# Reading a nanobody interface, one mutation at a time

The target is an AbfB domain-containing protein from Actinoplanes; the chain shown may be one domain of it. AbfB domains are best known as modules that bind arabinose-containing sugars. The binder is a nanobody, a single antibody domain that usually grips with three loops: CDR1, CDR2 and CDR3.

Target sequence: MSLSSANAAGRYVTAPGGYVLLTAVGPDDPVAARRQATFQVVAGLNDRTCFSFRSADGRYLRHASWRLRLNPSDGSALFRGDATFCPQAGQPAGSVLLESSNYPGWFLRHRGDELWVDQFDGSPGFRADGSFLVRPALAD

Starting nanobody: QVQLVESGGGLVQPGRSLRLSCAASGYPISTYDMAWYRQAPGKQRELVASIFAGGLKLYADSVKGRFTISRDNGKNTVYLQMNSLKPEDTAVYYCNVDFRDYWGQGTQVTVSS

Folding the sequences together gives this model.
């Protein structure tokens, strides 16, 4: 599966390196670029009602110092919490907000091309930046 | 005023099948993400399957290949087809809309010889 921004059309959560970015990715891009936007949704490592997102090489999306990263698990409770995101209804309908499991009230959102976990401020702008669509994988 | 009513549970032997239904009223389900969760006694509620508004389906690893989530927009109903049932599938099953913290009474599934 892939995650696209609900308010930035054609832009996907991608992990070209250790940091995660919101990037334009299409079907004509190289396989490597499309794989960087491809994740498996699994039961949350910290809470099975929530999600964790695993890359093909076994690394996980997780926050650290509030920035979203792609890292291998170290098996710790901290990592499991950092890598677990709990869904809520986003805007528009059919999109999701992703709340940090270990920091309630803090949500994944984009700041331009960067992905951060920020405290929800109640604004429509925050909700728009934090809303993602679950889409088919861009690559295997 | 959105109401979700789960049905189709029962007592069955291992290896048998059941189909759960979640009838929704108030709003069309075609524009929402729908999910099935389950909770066994003394355990945390867990995600079983999701069907997103775009049609993508997700399954918990423990049910992949055995369970199928589907949606009938004309009947405003979500289904969970449960094949090859195991005792570990014994739980109360809950339907959910948009991952909201709103839960009905659920439907009991008991798999026992």
């Amino acid at each position: 599966m892939s995650l696209s921004s609900a308010n930035a059309a054609g832009r996907y959560v991608t992990a070209p390196g250790g940091y995660v970015l919101l990037t334009a990715v299409g079907p004509d891009d190289p396989v490597a670029a499309r794989r960087q936007a491809t994740f498996q949704v699994v039961a949350g490592l910290n809470d099975r009602t929530c999600f964790s997102f695993r890359s093909a090489d076994g690394r996980y999306l997780r926050h650290a110092s509030w920035r979203l990263r792609l890292n291998p698990s170290d098996g710790s409770a901290l990592f499991r919490g950092d890598a677990t995101f709990c869904p809520q209804a986003g805007q528009p309908a059919g999109s999701v907000l992703l709340e940090s499991s270990n920091y309630p009230g803090w949500f994944l959102r984009h700041r331009g091309d960067e992905l951060w976990v920020d405290q929800f401020d109640g604004s429509p702008g925050f909700r728009a930046d934090g809303s993602f669509l679950v889409r088919p994988a861009l690559a295997d | 005023q959105v109401q979700l009513v789960e049905s189709g549970g029962g007592l069955v032997q291992p290896g048998r099948s059941l189909r759960l239904s979640c009838a929704a009223s108030g709003y069309p389900i075609s524009t929402y993400d729908m999910a099935w969760y389950r909770q066994a006694p003394g355990k945390q509620r867990e995600l079983v399957a999701s069907i997103f508004a775009g049609g993508l389906k997700l399954y918990a690893d423990s049910v992949k290949g055995r369970f199928t989530i589907s949606r009938d927009n004309g009947k405003n109903t979500v289904y969970l087809q449960m094949n090859s049932l195991k005792p570990e599938d014994t739980a109360v099953y809950y339907c959910n809309v948009d991952f909201r913290d709103y839960w009905g009474q659920g439907t009991q599934v008991t798999v026992s010889s």

Residue numbers simply count along each chain. Structures and outcomes alike are computed: each effect is a structure prediction model's estimate of the interface, and no experiment has confirmed any of them.

In the starting design, all three loops meet the target. In CDR1, Tyr32 rests on the target's Ala93, while Thr31 and Asp33 sit by its Gly94. In CDR2, Phe52 lies against the target's Val134 and Leu58 against its Val41. In CDR3, Asp98 pairs with Ala89 through its backbone, and Phe99 nestles among Phe51, Pro87 and Val96. The framework helps too, with Glu46 and Leu47 reaching Arg48 and Phe51. The target thus offers mostly hydrophobic side chains, some exposed backbone and an occasional positive charge.

## The Val134 edge and the Gly94 loop

What happens when a CDR2 leucine is swapped for its isomer? The mutation is L56I. Leu56 makes only glancing contact with the target's Met1, Val134 and Arg135.

Prediction: the design is predicted to bind better, and I56 joins the parent sequence. Ile56 now sits against Val134, Arg135 and Pro136, and the neighboring Phe52 gains contact with the target's Phe51, although Asp98 loses its backbone hydrogen bond with Ala89. The two side chains are equally greasy, so the likely benefit is one of shape.

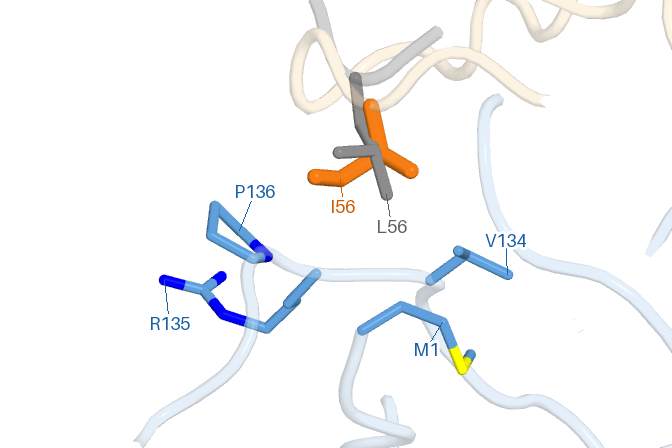
Close-up of L56I beside target residues Met1, Val134, Arg135 and Pro136, with the old side chain gray, the new one orange and the target's residues blue. These views use one predicted model apiece and draw its polar contacts as dashes; the discussion ignores those that don't recur across predictions.

Does a negative charge matter beside the target's Gly94? D33N, in CDR1, replaces an acid with a neutral amide of nearly the same size. Asp33 packs against Gly94 without a hydrogen bond.

Prediction: the mutation is predicted to be advantageous and is kept. Asn33 still packs on Gly94, and its side chain now hydrogen-bonds to that residue's backbone. The binder's Asp98 also gains a side-chain hydrogen bond to the Gly94 backbone, while giving up its packing on Ala89. A neutral, polar amide probably suits this exposed backbone better than a second acid near Asp98.

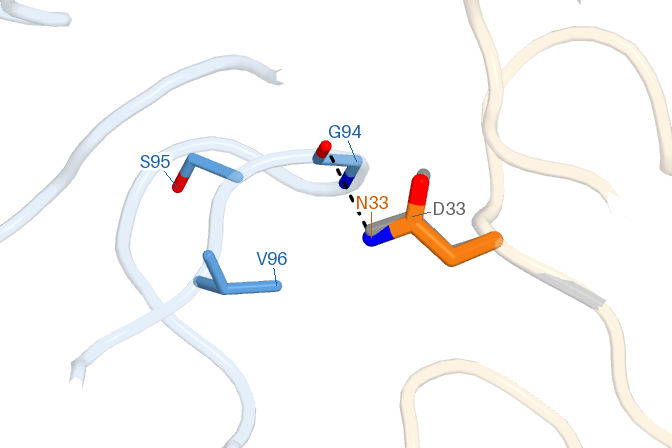
Close-up of D33N beside target residues Gly94, Ser95 and Val96.

## The hydrophobic strands

Can the end of CDR2 carry a positive charge? L58K puts lysine where Leu58 lies against the target's Val41, Val42 and Phe51.

Prediction: the mutation is predicted to be strongly damaging, so Leu58 stays. The model no longer places the complex with confidence, which leaves no new contacts to interpret. A plausible reason is that a charged side chain is costly to bury among hydrophobic ones.

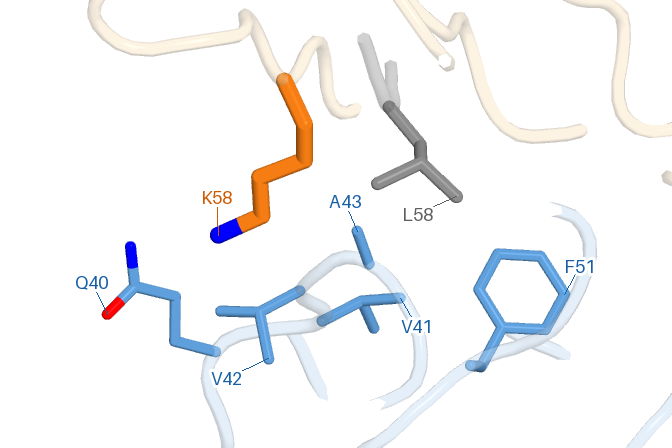
Close-up of L58K beside target residues Gln40, Val41, Val42, Ala43 and Phe51.

Is any large hydrophobic residue enough at the tip of CDR3? F99I tests this where Phe99 touches the target's Phe51, Pro87 and Val96.

Prediction: predicted affinity falls sharply, and the parent sequence keeps Phe99. Again the model finds no reliable placement. Isoleucine is hydrophobic but smaller and not aromatic, so it probably fills this site less well.

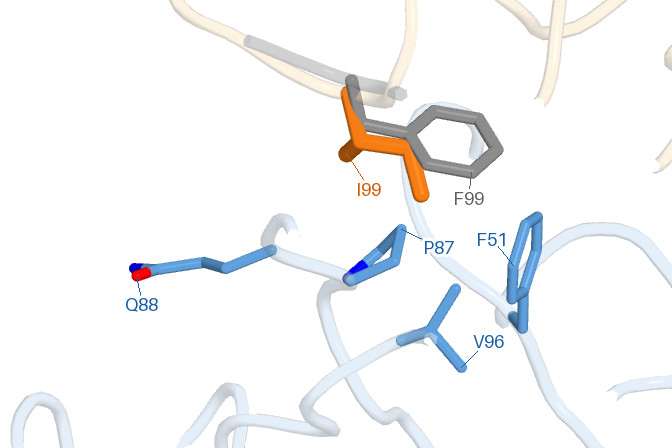
Close-up of F99I beside target residues Phe51, Pro87, Gln88 and Val96.

What if one mutation adds an acid in CDR1 while another brings a polar ring to CDR2? The design is T31D + L58H. Thr31 holds the target's Gly94 through a backbone hydrogen bond, and Leu58 packs on Val41, Val42 and Phe51.

Prediction: the pair is predicted to bind better, and both mutations are carried forward. Asp31 keeps the same backbone bond. His58 keeps all three of Leu58's packing contacts and adds a side-chain hydrogen bond to the backbone of Val41. That extra bond may help, but the two mutations were tested together, so their shares can't be separated.

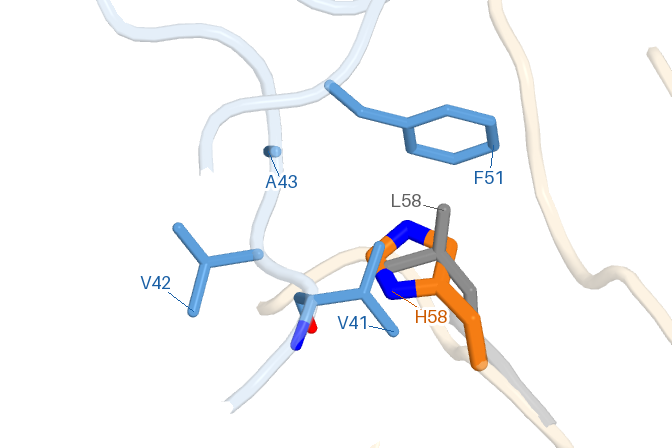
Close-up of L58H beside target residues Val41, Val42, Ala43 and Phe51.

## The turn and center of CDR2

Is there room for a greasy side chain at the CDR2 turn? G54L replaces a glycine that only grazes the target's Val134 and Pro136.

Prediction: the mutation is tolerated, with predicted affinity essentially unchanged, and the parent sequence retains Gly54. Leu54 settles against Arg135, and the binder's Asp61 forms a salt bridge with the target's Arg48. These additions bring no predicted gain, and the contacts don't say why.

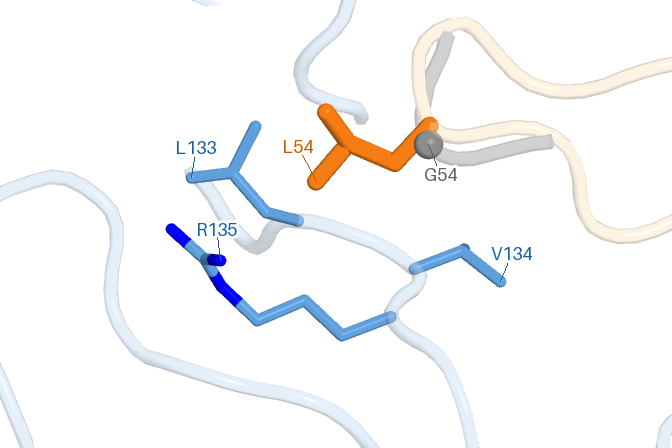
Close-up of G54L beside target residues Leu133, Val134 and Arg135.

How much does one hydroxyl group matter? F52Y adds just that to Phe52, which packs on the target's Phe51 and Val134.

Prediction: the design is predicted to bind far worse and is set aside. No trustworthy arrangement emerges. Tyrosine keeps the aromatic ring, so the added polar group is the likely problem in these hydrophobic surroundings.

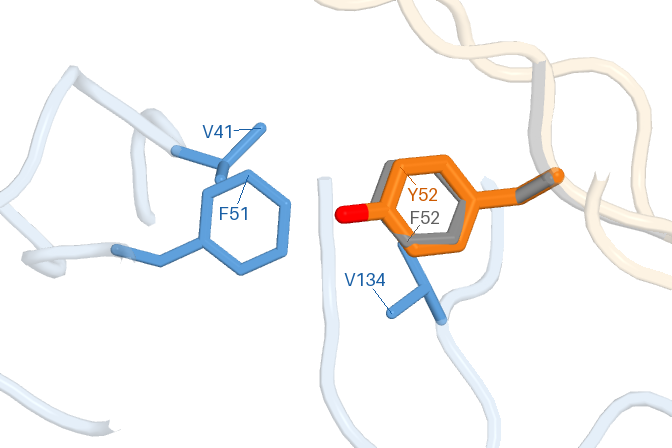
Close-up of F52Y, laid onto the earlier design's pose, beside target residues Val41, Phe51 and Val134.

Could CDR3 work with two aliphatic residues side by side? The design is D98V + F99L. Asp98 makes a backbone hydrogen bond with the target's Ala89 and a side-chain one to the backbone of Gly94; Phe99 packs on Phe51, Pro87 and Val96.

Prediction: the pair is predicted to be severely damaging, and neither mutation is kept. The complex has no confident placement. Valine can't replace the acid's side-chain hydrogen bond, and leucine lacks phenylalanine's ring; either loss could contribute, and this design can't divide the blame.

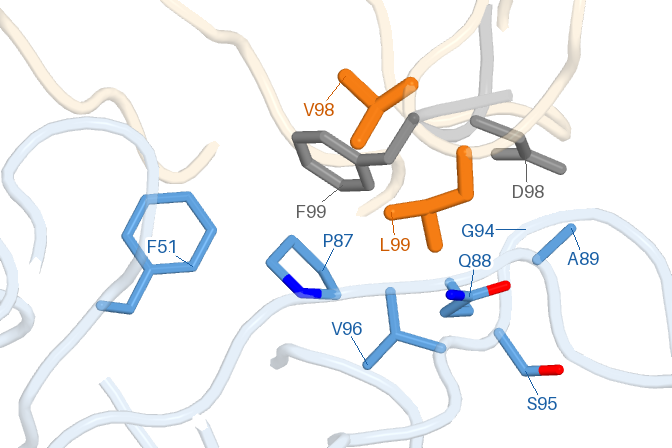
Close-up of F99L and D98V beside target residues Phe51, Pro87, Gln88, Ala89, Gly94, Ser95 and Val96.

Should position 58 favor a hydrogen bond or a larger aromatic surface? H58Y replaces His58, which bonds to the backbone of the target's Val41 and packs on Val41, Val42 and Phe51.

Prediction: predicted affinity increases, and Y58 enters the parent sequence. The hydrogen bond disappears, but Tyr58 keeps all the packing contacts and adds Ala43. A larger, less polar ring probably suits this hydrophobic patch better.

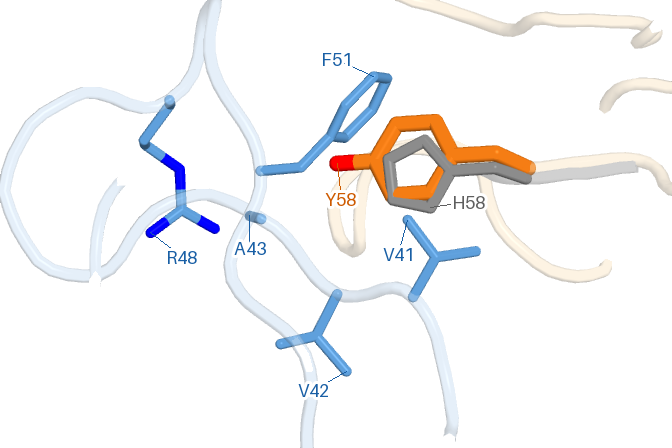
Close-up of H58Y beside target residues Val41, Val42, Ala43, Arg48 and Phe51.

Can a flexible amide stand in for the ring at position 52? In F52Q, Phe52 again starts out packed on the target's Phe51 and Val134.

Prediction: the mutation is predicted to be highly damaging, and Phe52 remains. The modelled complex loses its confident placement. Glutamine is polar and has no ring, a likely poor match for two hydrophobic neighbors.

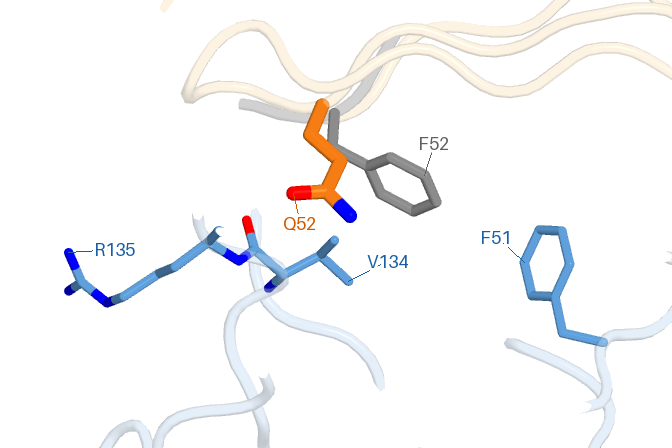
Close-up of F52Q, laid onto the earlier design's pose, beside target residues Phe51, Val134 and Arg135.

Would a purely hydrophobic replacement do? F52L removes the ring but stays greasy, in place of the same contacts with Phe51 and Val134.

Prediction: this design, too, is predicted to bind far worse, and the parent sequence is unchanged. Leu52 still packs on Val134 but loses Phe51. Hydrophobicity alone seems insufficient here; the smaller, non-aromatic side chain probably gives up useful surface.

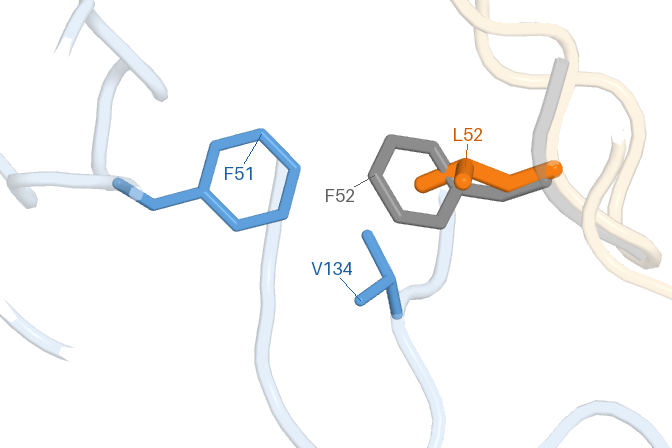
Close-up of F52L beside target residues Phe51 and Val134.

## CDR3 and its surroundings

What does the acid in CDR3 contribute on its own? D98I replaces Asp98, which packs on the target's Ala89, shares a backbone hydrogen bond with it, and reaches the backbone of Gly94 with its side chain.

Prediction: predicted affinity drops steeply, so Asp98 stays. The model offers no dependable placement. Isoleucine's side chain can't form hydrogen bonds, so losing the link to Gly94 is a reasonable explanation.

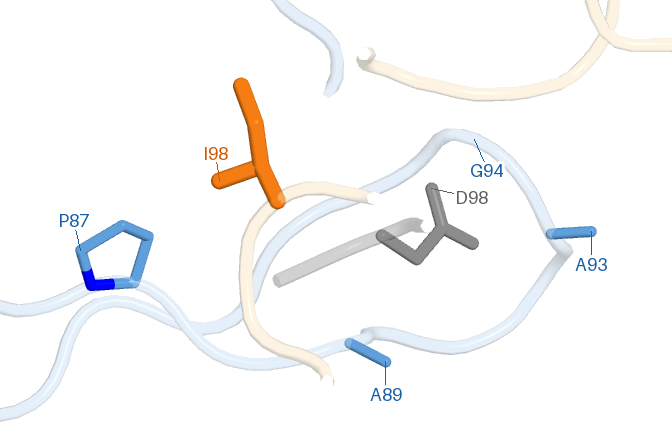
Close-up of D98I beside target residues Pro87, Ala89, Ala93 and Gly94.

Does a residue at the fringe matter? R100G removes a long, charged CDR3 side chain that only skims the target's Ala89.

Prediction: the design is predicted to bind worse, and Arg100 is retained. Gly100 has no steady contact with the target. So little contact was there to lose that it hardly explains the decline; glycine's added flexibility in the loop is one possibility.

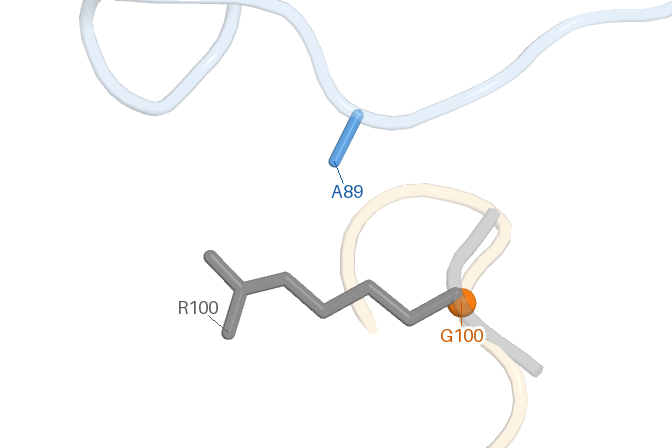
Close-up of R100G beside target residue Ala89.

Is a bigger ring better at position 52? F52W enlarges the side chain that packs on the target's Phe51 and Val134.

Prediction: the mutation is predicted to be damaging, and Phe52 holds its place. Trp52 keeps both contacts and even adds Val96, so the contacts don't account for the result. Tryptophan's extra bulk may fit at some cost elsewhere.

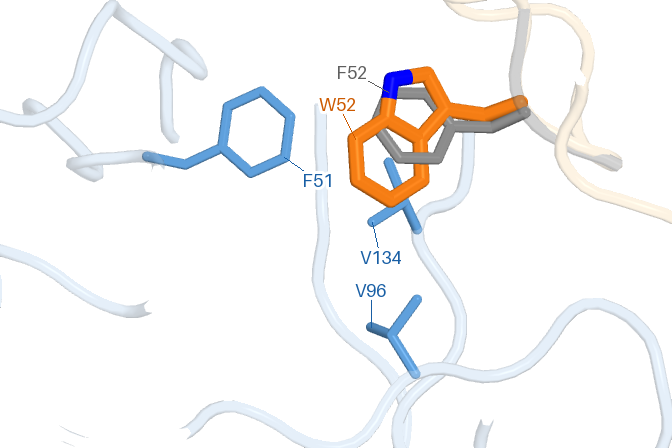
Close-up of F52W beside target residues Phe51, Val96 and Val134.

Could a small polar residue replace Asp98 while CDR2 is stiffened? The design is S50P + D98S. Ser50 just brushes the target's Phe51, while Asp98 makes its backbone bond and packing contact with Ala89 and its side-chain bond to Gly94's backbone.

Prediction: the pair is predicted to bind far worse, and neither mutation is adopted. Ser98 only skims Gln88 and Ala89, and Pro50 has no steady contact. Elsewhere, Ile56 loses Met1 and Tyr58 loses Ala43. Serine is shorter and uncharged, which may explain the lost bond to Gly94, but proline's share is unknown.

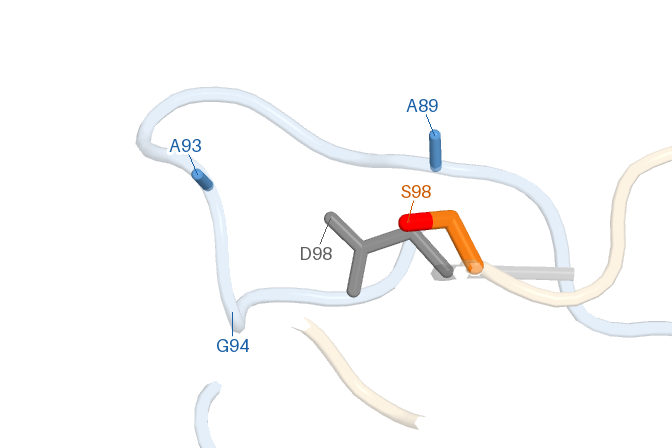
Close-up of D98S beside target residues Ala89, Ala93 and Gly94.

## What this target wants from a binder

The best design overall carries T31D, D33N, L56I and L58Y, and is predicted to bind far better than the starting one.

Final nanobody: QVQLVESGGGLVQPGRSLRLSCAASGYPISDYNMAWYRQAPGKQRELVASIFAGGIKYYADSVKGRFTISRDNGKNTVYLQMNSLKPEDTAVYYCNVDFRDYWGQGTQVTVSS

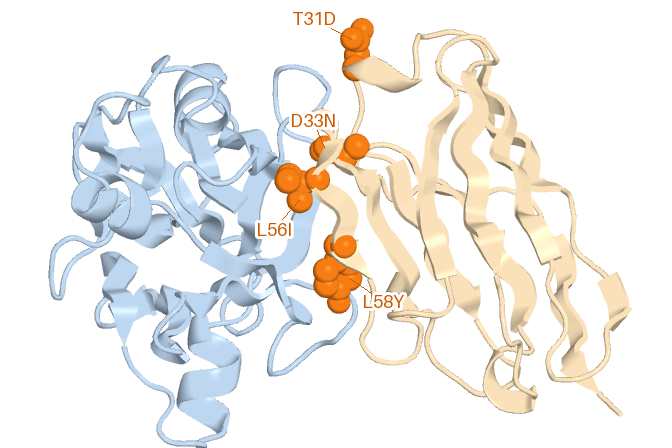
The whole final complex, with the target pale blue, the binder pale orange and the side chains that differ from the start shown as orange spheres.

The predictions favor a hydrophobic core flanked by precise polar contacts. Position 52 wants phenylalanine: tyrosine, glutamine, leucine and tryptophan all fare worse, so neither a ring nor greasiness is enough alone. Position 99 also favors phenylalanine, against the target's Phe51, Pro87 and Val96. Isoleucine fails there by itself; leucine was tried only alongside a change at 98.

Position 58 favors a broad aromatic side chain over the target's Val41, Val42, Ala43 and Phe51. Tyrosine improves on histidine, while lysine is best avoided. At position 56, isoleucine is preferred to leucine along the Val134 edge.

Around the target's Gly94, the predictions favor side chains that can hydrogen-bond to exposed backbone: asparagine at 33 and aspartate at 98. Isoleucine at 98 is strongly disfavored; valine and serine also appear in poor designs, though each came with another mutation. Aspartate at 31 accompanies a gain, but its own contribution is unresolved.

Beyond the core, leucine at 54 brings no benefit, and Arg100 is worth keeping despite its slight contact. For this target, the predictions favor matching ring size and polarity to each site over simply adding contacts.